Nanobody design against an Acetobacteraceae CdiI immunity protein

A phenylalanine in a loop, next to an asparagine and a glutamine, marked the site on this target, a CdiI immunity protein domain-containing protein from an Acetobacteraceae bacterium. The binder was a 112-residue nanobody. Nothing was measured: all structures were computed, and each outcome came from comparing predicted complexes.

Target sequence: MSKMSLTKLRSWEKRFPELCHFLRCYLNNMIFEELDQGETTEEITILMVQNQFRTYSKKVLEQLSELIALIKKGKIDANQFLKEIWSEKLYEYNHISTLEWFEIIEKILKENVPKRKKDPLDPDDFED

Starting nanobody: EVQLVESGGGLVQAGGSLRLSCVASGIDVYYSFLAWYRQPPGNERDWVATIMPRLTKYADSVKGRFTVSRDNAKNTLYLQMNSLEPEDTATYYCWDPYYQIWGQGTLVTVSS

Modelled complex:
């Protein structure tokens, strides 16, 4: 990884920290194959919503919606963004654009973040 | 700087137990998506387990025998290995998929 590439990754991390983490860790082709019991982008995204901290999934959604808006305004190229954060679209979604893939993820998040189940044994779920 | 350091490997008889540690710097293990991998002698690195804040997933070959846990105060990830078999002989690695870094590894040898 060149110094210029790492600088771009660090810049995106400052602006979209949870989104970058989600894309690199959960929607990563290497991890996706290892978790593979037929899991889709939807199943992995729901797994994240239910198994991360209560604010993490909210921040992923907020940051993704902001990114999508910037892509639609022509301010950010979606493929360049993925390249600069050292990530890539899942193989099974190569037939659609990266913007379309992000919009699928955003829809899933909008449907599931409000439905996140509280864990009675996790004190993080009960903080205001 | 992000760093992972594994320890706790050694020689153990089949049926025995061993606990590995992965001490992290520059990341909080509580927030992290971390994994254990192992590399048997002369073989490729194999996935063992992945931990998230509320969920741990295991490879089928270790389910029921291995448990991942963490100690947030020590910023340490653990791999408790029970009912060890000679096939579990490998160098065990902790891995952070976000920073794409490995620890140095710790060798586990299970004798028959």
């Amino acid at each position: 990884m060149s110094k210029m590439s790492l600088t771009k990754l660090r810049s995106w991390e400052k602006r979209f920290p949870e989104l970058c983490h989600f894309l690199r860790c959960y929607l990563n082709n290497m991890i996706f194959e290892e978790l593979d019991q037929g899991e889709t982008t939807e199943e992995i995204t729901i797994l994240m919503v239910q198994n991360q901290f209560r604010t993490y999934s909210k921040k992923v959604l907020e940051q993704l919606s902001e990114l999508i808006a910037l892509i639609k305004k022509g301010k950010i190229d979606a493929n360049q963004f993925l390249k600069e954060i050292w990530s890539e679209k899942l193989y099974e979604y190569n037939h659609i654009s990266t913007l379309e893939w992000f919009e699928i993820i955003e829809k899933i998040l909008k449907e599931n973040v409000p439905k996140r189940k509280k864990d009675p044994l996790d004190p993080d779920d009960f903080e205001d | 700087e992000v760093q992972l350091v594994e320890s706790g490997g050694g020689l153990v008889q089949a049926g025995g137990s061993l606990r590995l540690s992965c001490v992290a710097s520059g990341i909080d293990v509580y927030y992290s998506f971390l994994a254990w991998y192992r590399q048997p002698p002369g073989n490729e690195r194999d996935w063992v387990a992945t931990i998230m804040p509320r969920l741990t997933k295991y490879a089928d070959s270790v389910k029921g025998r291995f448990t991942v846990s963490r100690d947030n105060a020590k910023n340490t990830l653990y791999l408790q290995m029970n009912s060890l078999e000679p096939e579990d002989t490998a160098t065990y690695y902790c891995w952070d998929p976000y920073y794409q870094i490995w620890g140095q590894g710790t060798l586990v040898t299970v004798s028959s």

Numbering ran sequentially along each chain rather than by an antibody scheme. Initially, CDR1 and CDR2 met target F53, CDR2 also reached N51 and nearby aspartates, and CDR3 lay against the helix carrying H21, R24 and C25. Every mutation was in the nanobody, and each variant was built from and compared with the incumbent, the best design so far.

Y98→R, in CDR3, underperformed the starting design in silico. The tyrosine had packed against target E13, C20, H21, R24 and C25, with a hydrogen bond to E13 and another from its backbone to R24. Arginine yielded no reliable pose, perhaps because it put a positive charge beside target R24.

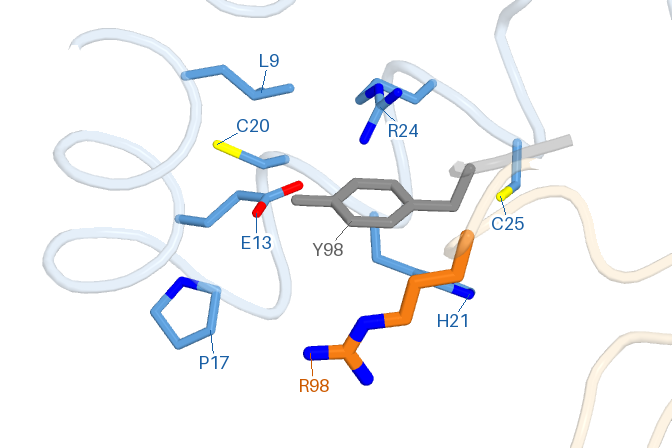
Y98→R near target E13, H21 and R24, with the old side chain gray, the new one orange and target residues blue. Throughout, dashed lines are the polar contacts of just the one model drawn; some don't hold up in repeat predictions, and the text doesn't count them.

Y98→W also underperformed, again without a dependable pose. Tryptophan remained aromatic but lacked the hydroxyl, and its larger ring may have fitted poorly between target E13 and C25.

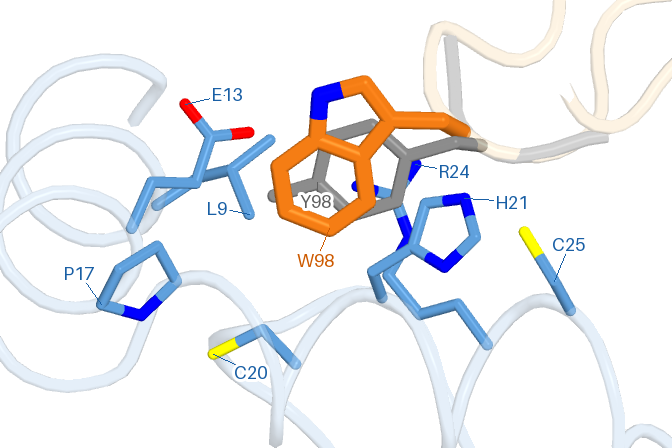
Y98→W beside target E13, H21, R24 and C25.

F33→M, in CDR1, performed about as well as the incumbent and was not kept. Methionine preserved the packing on target C25 and Y26 but lost target I31, which binder P97 picked up. An aromatic ring appeared unnecessary here.

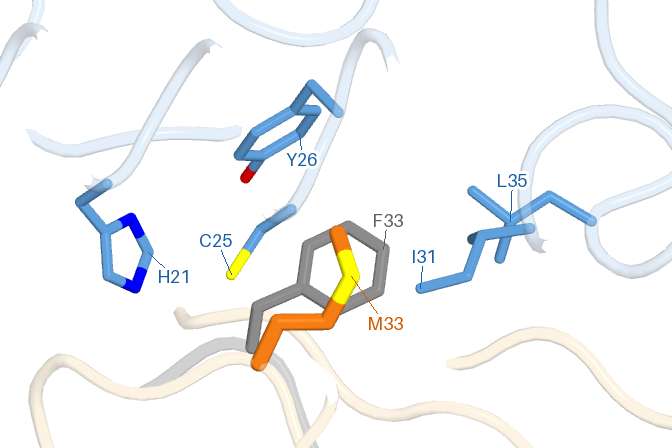
F33→M with target C25, Y26 and I31.

F33→P outperformed the incumbent in silico and replaced it. Proline likewise touched target C25 and Y26 without reaching target I31. Around it, the binder Y31 backbone gained a hydrogen bond to target Q52, binder S32 gained one to H21, and binder M52 packed on N51. Binder L55 lost target L47, and K57 lost its salt bridge to E39. A compact, rigid residue may have settled CDR1 against the target in a way flexible methionine had not.

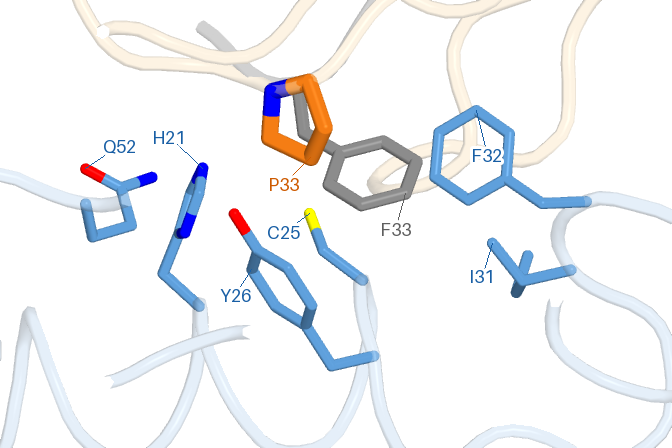
F33→P among target H21, C25, Y26 and Q52.

With P97→T, in CDR3, the design underperformed. Proline had rested on target C25 and I31, whereas threonine only grazed those two and R24. The nonpolar ring probably supplied both a close fit and a useful loop shape.

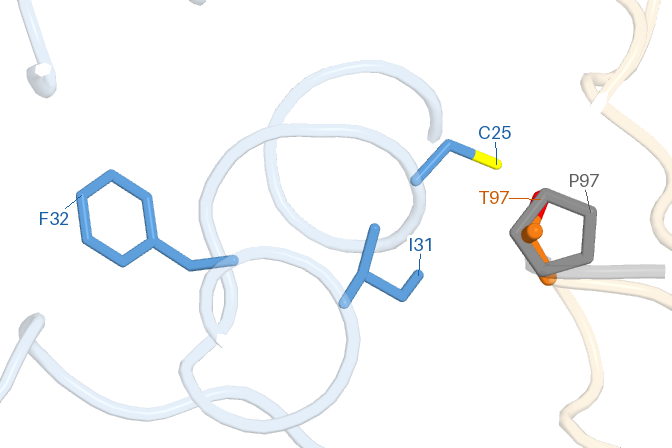
P97→T next to target C25 and I31.

P53→L, in CDR2, underperformed by a wide margin. Proline had packed on target Q52 and F53. Leucine met H21, Q52 and Y56 instead, in a shifted pose that lost the hydrogen bonds from binder Y31 and S32 and the contact between binder M52 and target N51. The longer side chain seemed unable to fit where proline had sat.

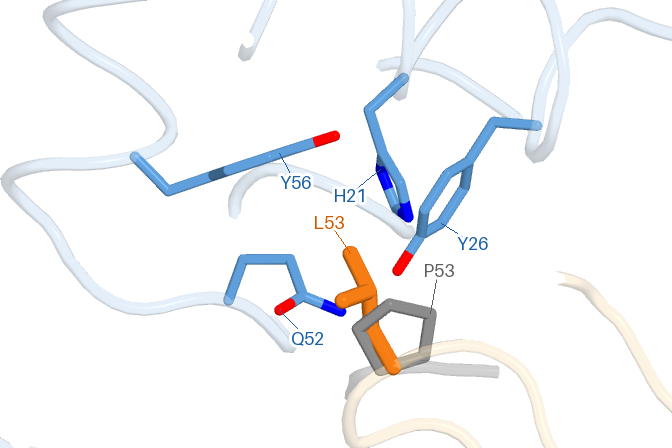
P53→L near target H21, Q52 and Y56, with the old binder overlaid on the new pose.

Together, Y30→L, P53→L and L55→Q underperformed in silico. Binder position 30 gave up target F53 and found no stable partner, L53 retained only Q52, and Q55 left N51 to brush L47. Binder M52 traded target N51 for F32, while R54 lost its backbone bond to N51 and its salt bridge to D125. The setback could not be assigned to one mutation, and the contacts did not explain why it was milder than with P53→L alone.

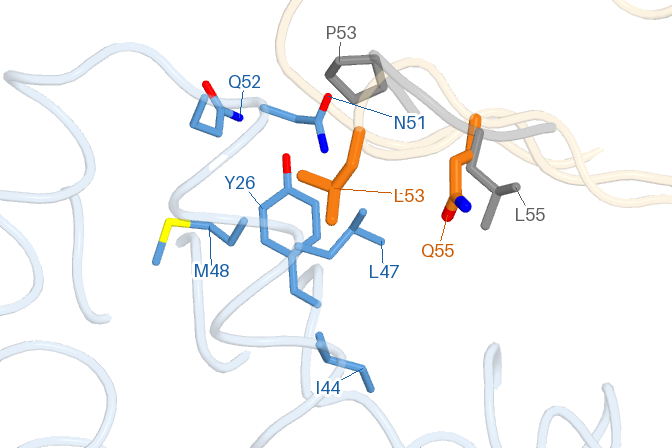
P53→L and L55→Q near target L47, N51 and Q52, with the old binder overlaid on the new pose.

R54→Y, in CDR2, severely underperformed. Arginine had made a backbone-to-backbone hydrogen bond with target N51 and a salt bridge with D125, despite lying close to positively charged R116. Tyrosine produced no trustworthy pose, plausibly because a neutral ring could not pair with the target's aspartates.

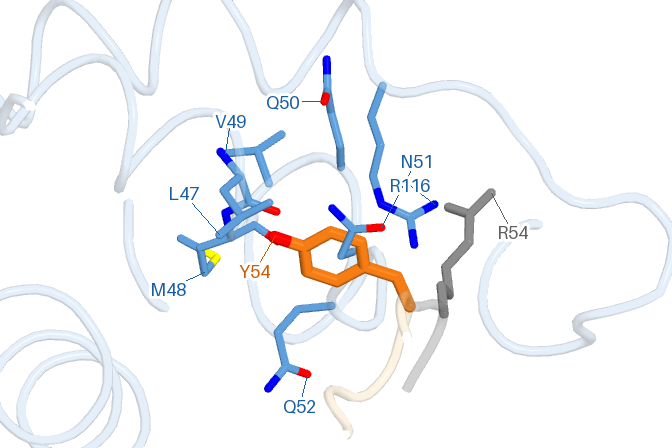
R54→Y near target N51 and R116, with the variant overlaid on the earlier design's pose.

W95→V, at the base of CDR3, also fell far below the incumbent. The tryptophan had only skimmed target I31, so direct contacts hardly explained why valine left no credible pose. Its bulk may have supported the nanobody's own loops.

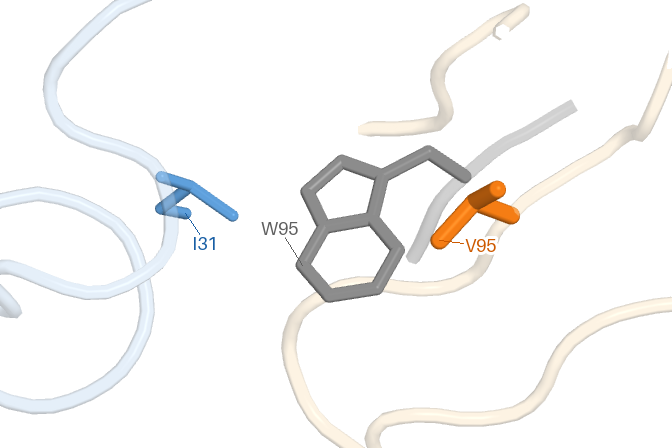
W95→V beside target I31.

For P53→Q, the design underperformed heavily in silico. Proline's packing on target Q52 and F53 gave way to an uncertain pose. With both a polar and a nonpolar replacement faring badly, proline's small size and fixed backbone looked important.

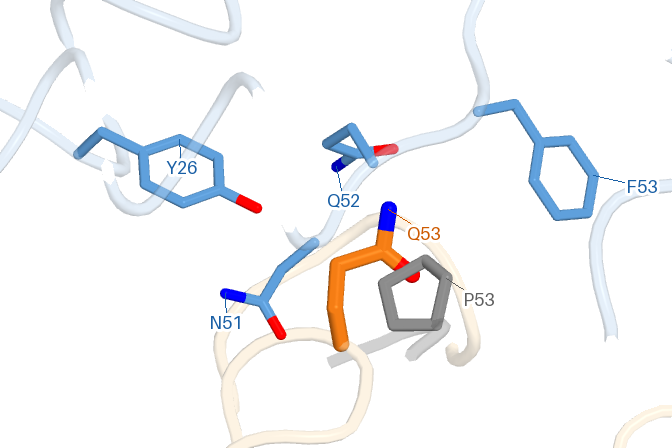
P53→Q with target N51, Q52 and F53.

Y31→R, in CDR1, came out level with the incumbent, which stayed. Arginine kept the backbone bond to target Q52 and the packing on F53, dropped Y56 and added a salt bridge to D124. The new charge pair brought no net benefit.

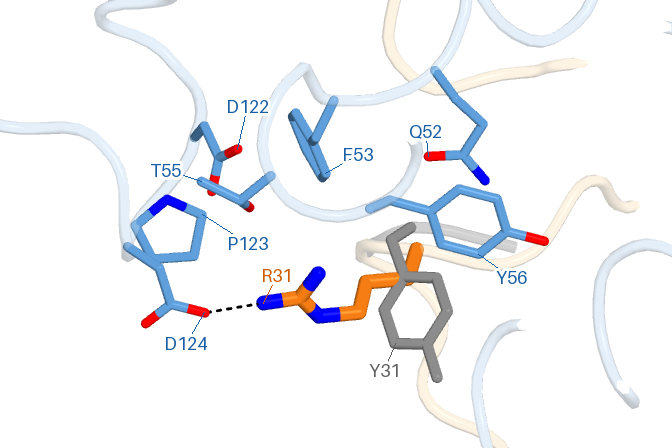
Y31→R near target Q52, F53, Y56 and D124.

R54→K made no appreciable difference and was not adopted. Lysine held the backbone bond to target N51, stayed near R116 and formed salt bridges with D119 and D122 in place of D125. Positive charge seemed to matter more than which aspartate received it.

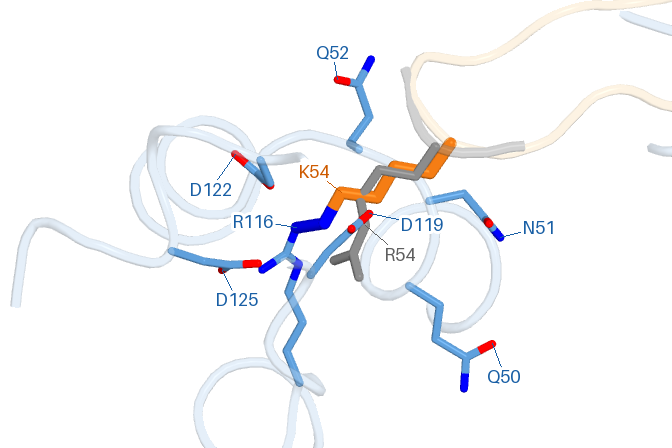
R54→K among target N51, R116, D119, D122 and D125.

Y31→H roughly matched the incumbent too, without displacing it. Histidine kept the backbone bond to target Q52 and the packing on Y56 but lost F53. That bond had so far survived each substitution here, as suited a contact made by the main chain.

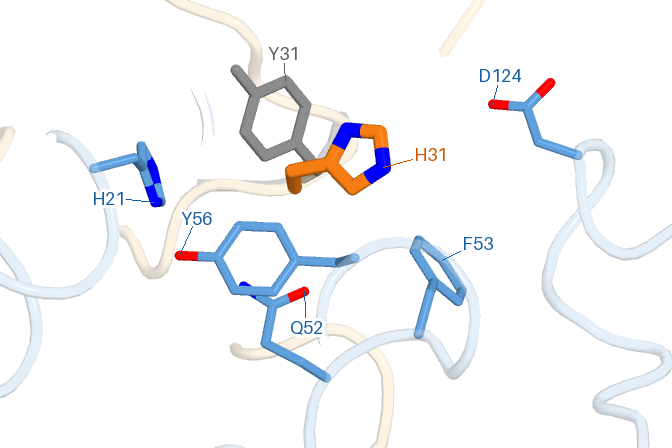
Y31→H beside target Q52, F53 and Y56.

Y31→I outperformed the incumbent in silico and was carried forward. Isoleucine retained target Q52 and F53 while releasing Y56. Elsewhere, binder Y30 gained target P123, W47 gained L35 and M52 gained target F32, although R54 lost its salt bridge to D125. A compact hydrophobic side chain against F53 may have let the surrounding surface pack more closely.

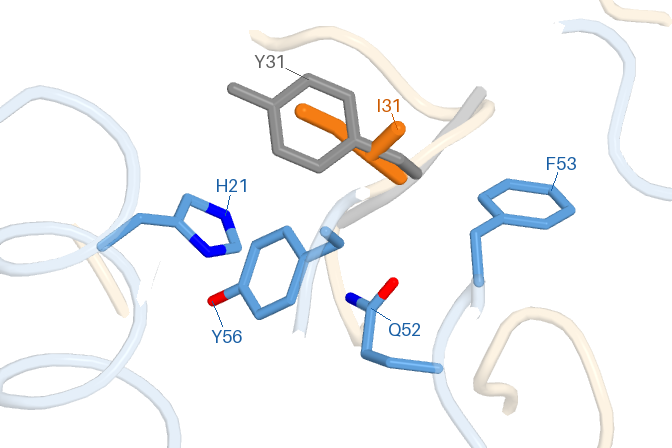
Y31→I with target H21, Q52, F53 and Y56.

The combination of Y30→R, R54→F and P97→A underperformed. Binder R30 kept target F53 and exchanged P123 for a salt bridge to D124. F54 packed on target Y26, L47 and N51, but lacked arginine's backbone bond to N51 and salt bridge to D119. A97 made only glancing contact with target R24, C25 and I31. As the pose moved, binder I31 gained contacts with target H21, Y26 and Q52, while framework W47 lost E34 and L35, and binder T50 lost target I31. Earlier results made positions 54 and 97 likely contributors, though neither mutation was tested alone.

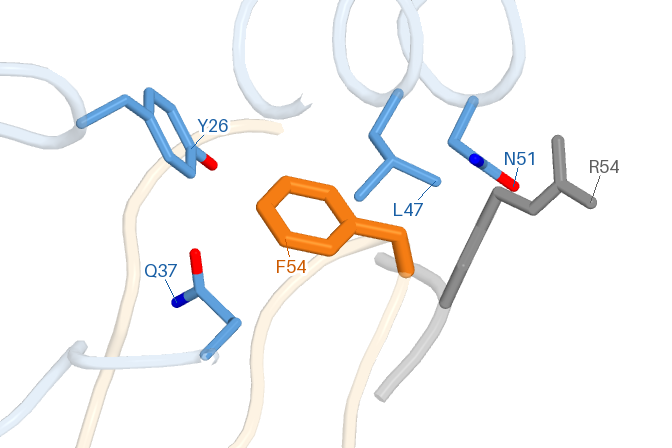
R54→F near target Y26, L47 and N51, with the old binder overlaid on the new pose.

Y30→R, K57→H and Y98→E jointly outperformed the incumbent in silico, and all three were kept. Binder R30 again packed on target F53 and paired with D124. H57 still touched target L35 but lost lysine's hydrogen bond to its backbone. E98 gave up tyrosine's contacts with target L9, E13 and H21, kept C25 and the backbone bond to R24, and added a salt bridge to R24, at the price of lying near negatively charged E13. Binder I31 gained target H21 and Y99 gained W86, while W47 lost L35. The two new charge pairs offered a plausible explanation, but no single mutation could be credited.

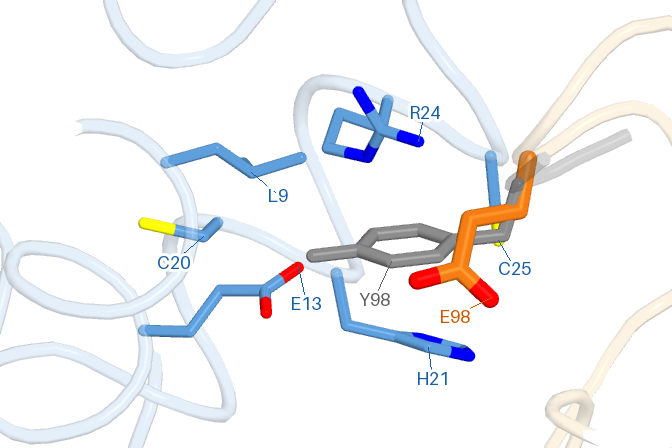
Y98→E among target E13, H21, R24 and C25.

That variant was the best overall. Carrying Y30→R, Y31→I, F33→P, K57→H and Y98→E, it far outperformed the starting design in silico and had a confidently predicted interface.

Final nanobody: EVQLVESGGGLVQAGGSLRLSCVASGIDVRISPLAWYRQPPGNERDWVATIMPRLTHYADSVKGRFTVSRDNAKNTLYLQMNSLEPEDTATYYCWDPEYQIWGQGTLVTVSS

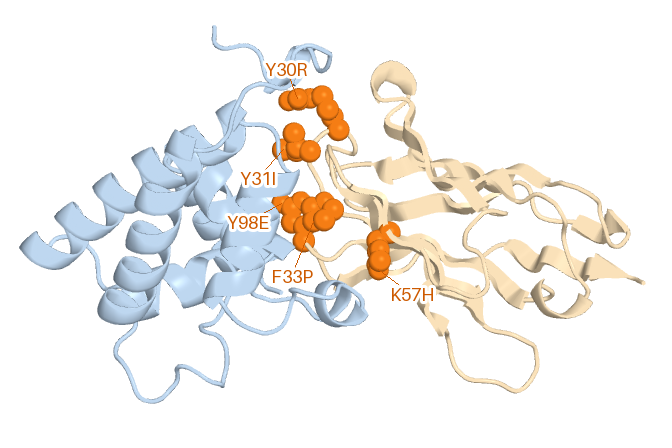
The final complex, with the target pale blue, the nanobody pale orange and side chains that differ from the start as orange spheres.

For this target, the predictions favored compact nonpolar side chains at the main packing sites: binder I31 and P53 against target F53, and binder P33 and P97 against target C25. Backbone hydrogen bonds from binder positions 31, 54 and 98 tied the three loops to target Q52, N51 and R24. Position 54 was best served by arginine or lysine facing the aspartates from D119 to D125, and position 95 by its tryptophan. Arginine at 30 opposite target D124, histidine at 57 on L35 and glutamate at 98 opposite R24 were favored only as a set. The changes to avoid were longer side chains at 53, aromatics at 54, valine at 95, loss of the proline at 97, and arginine or tryptophan at 98.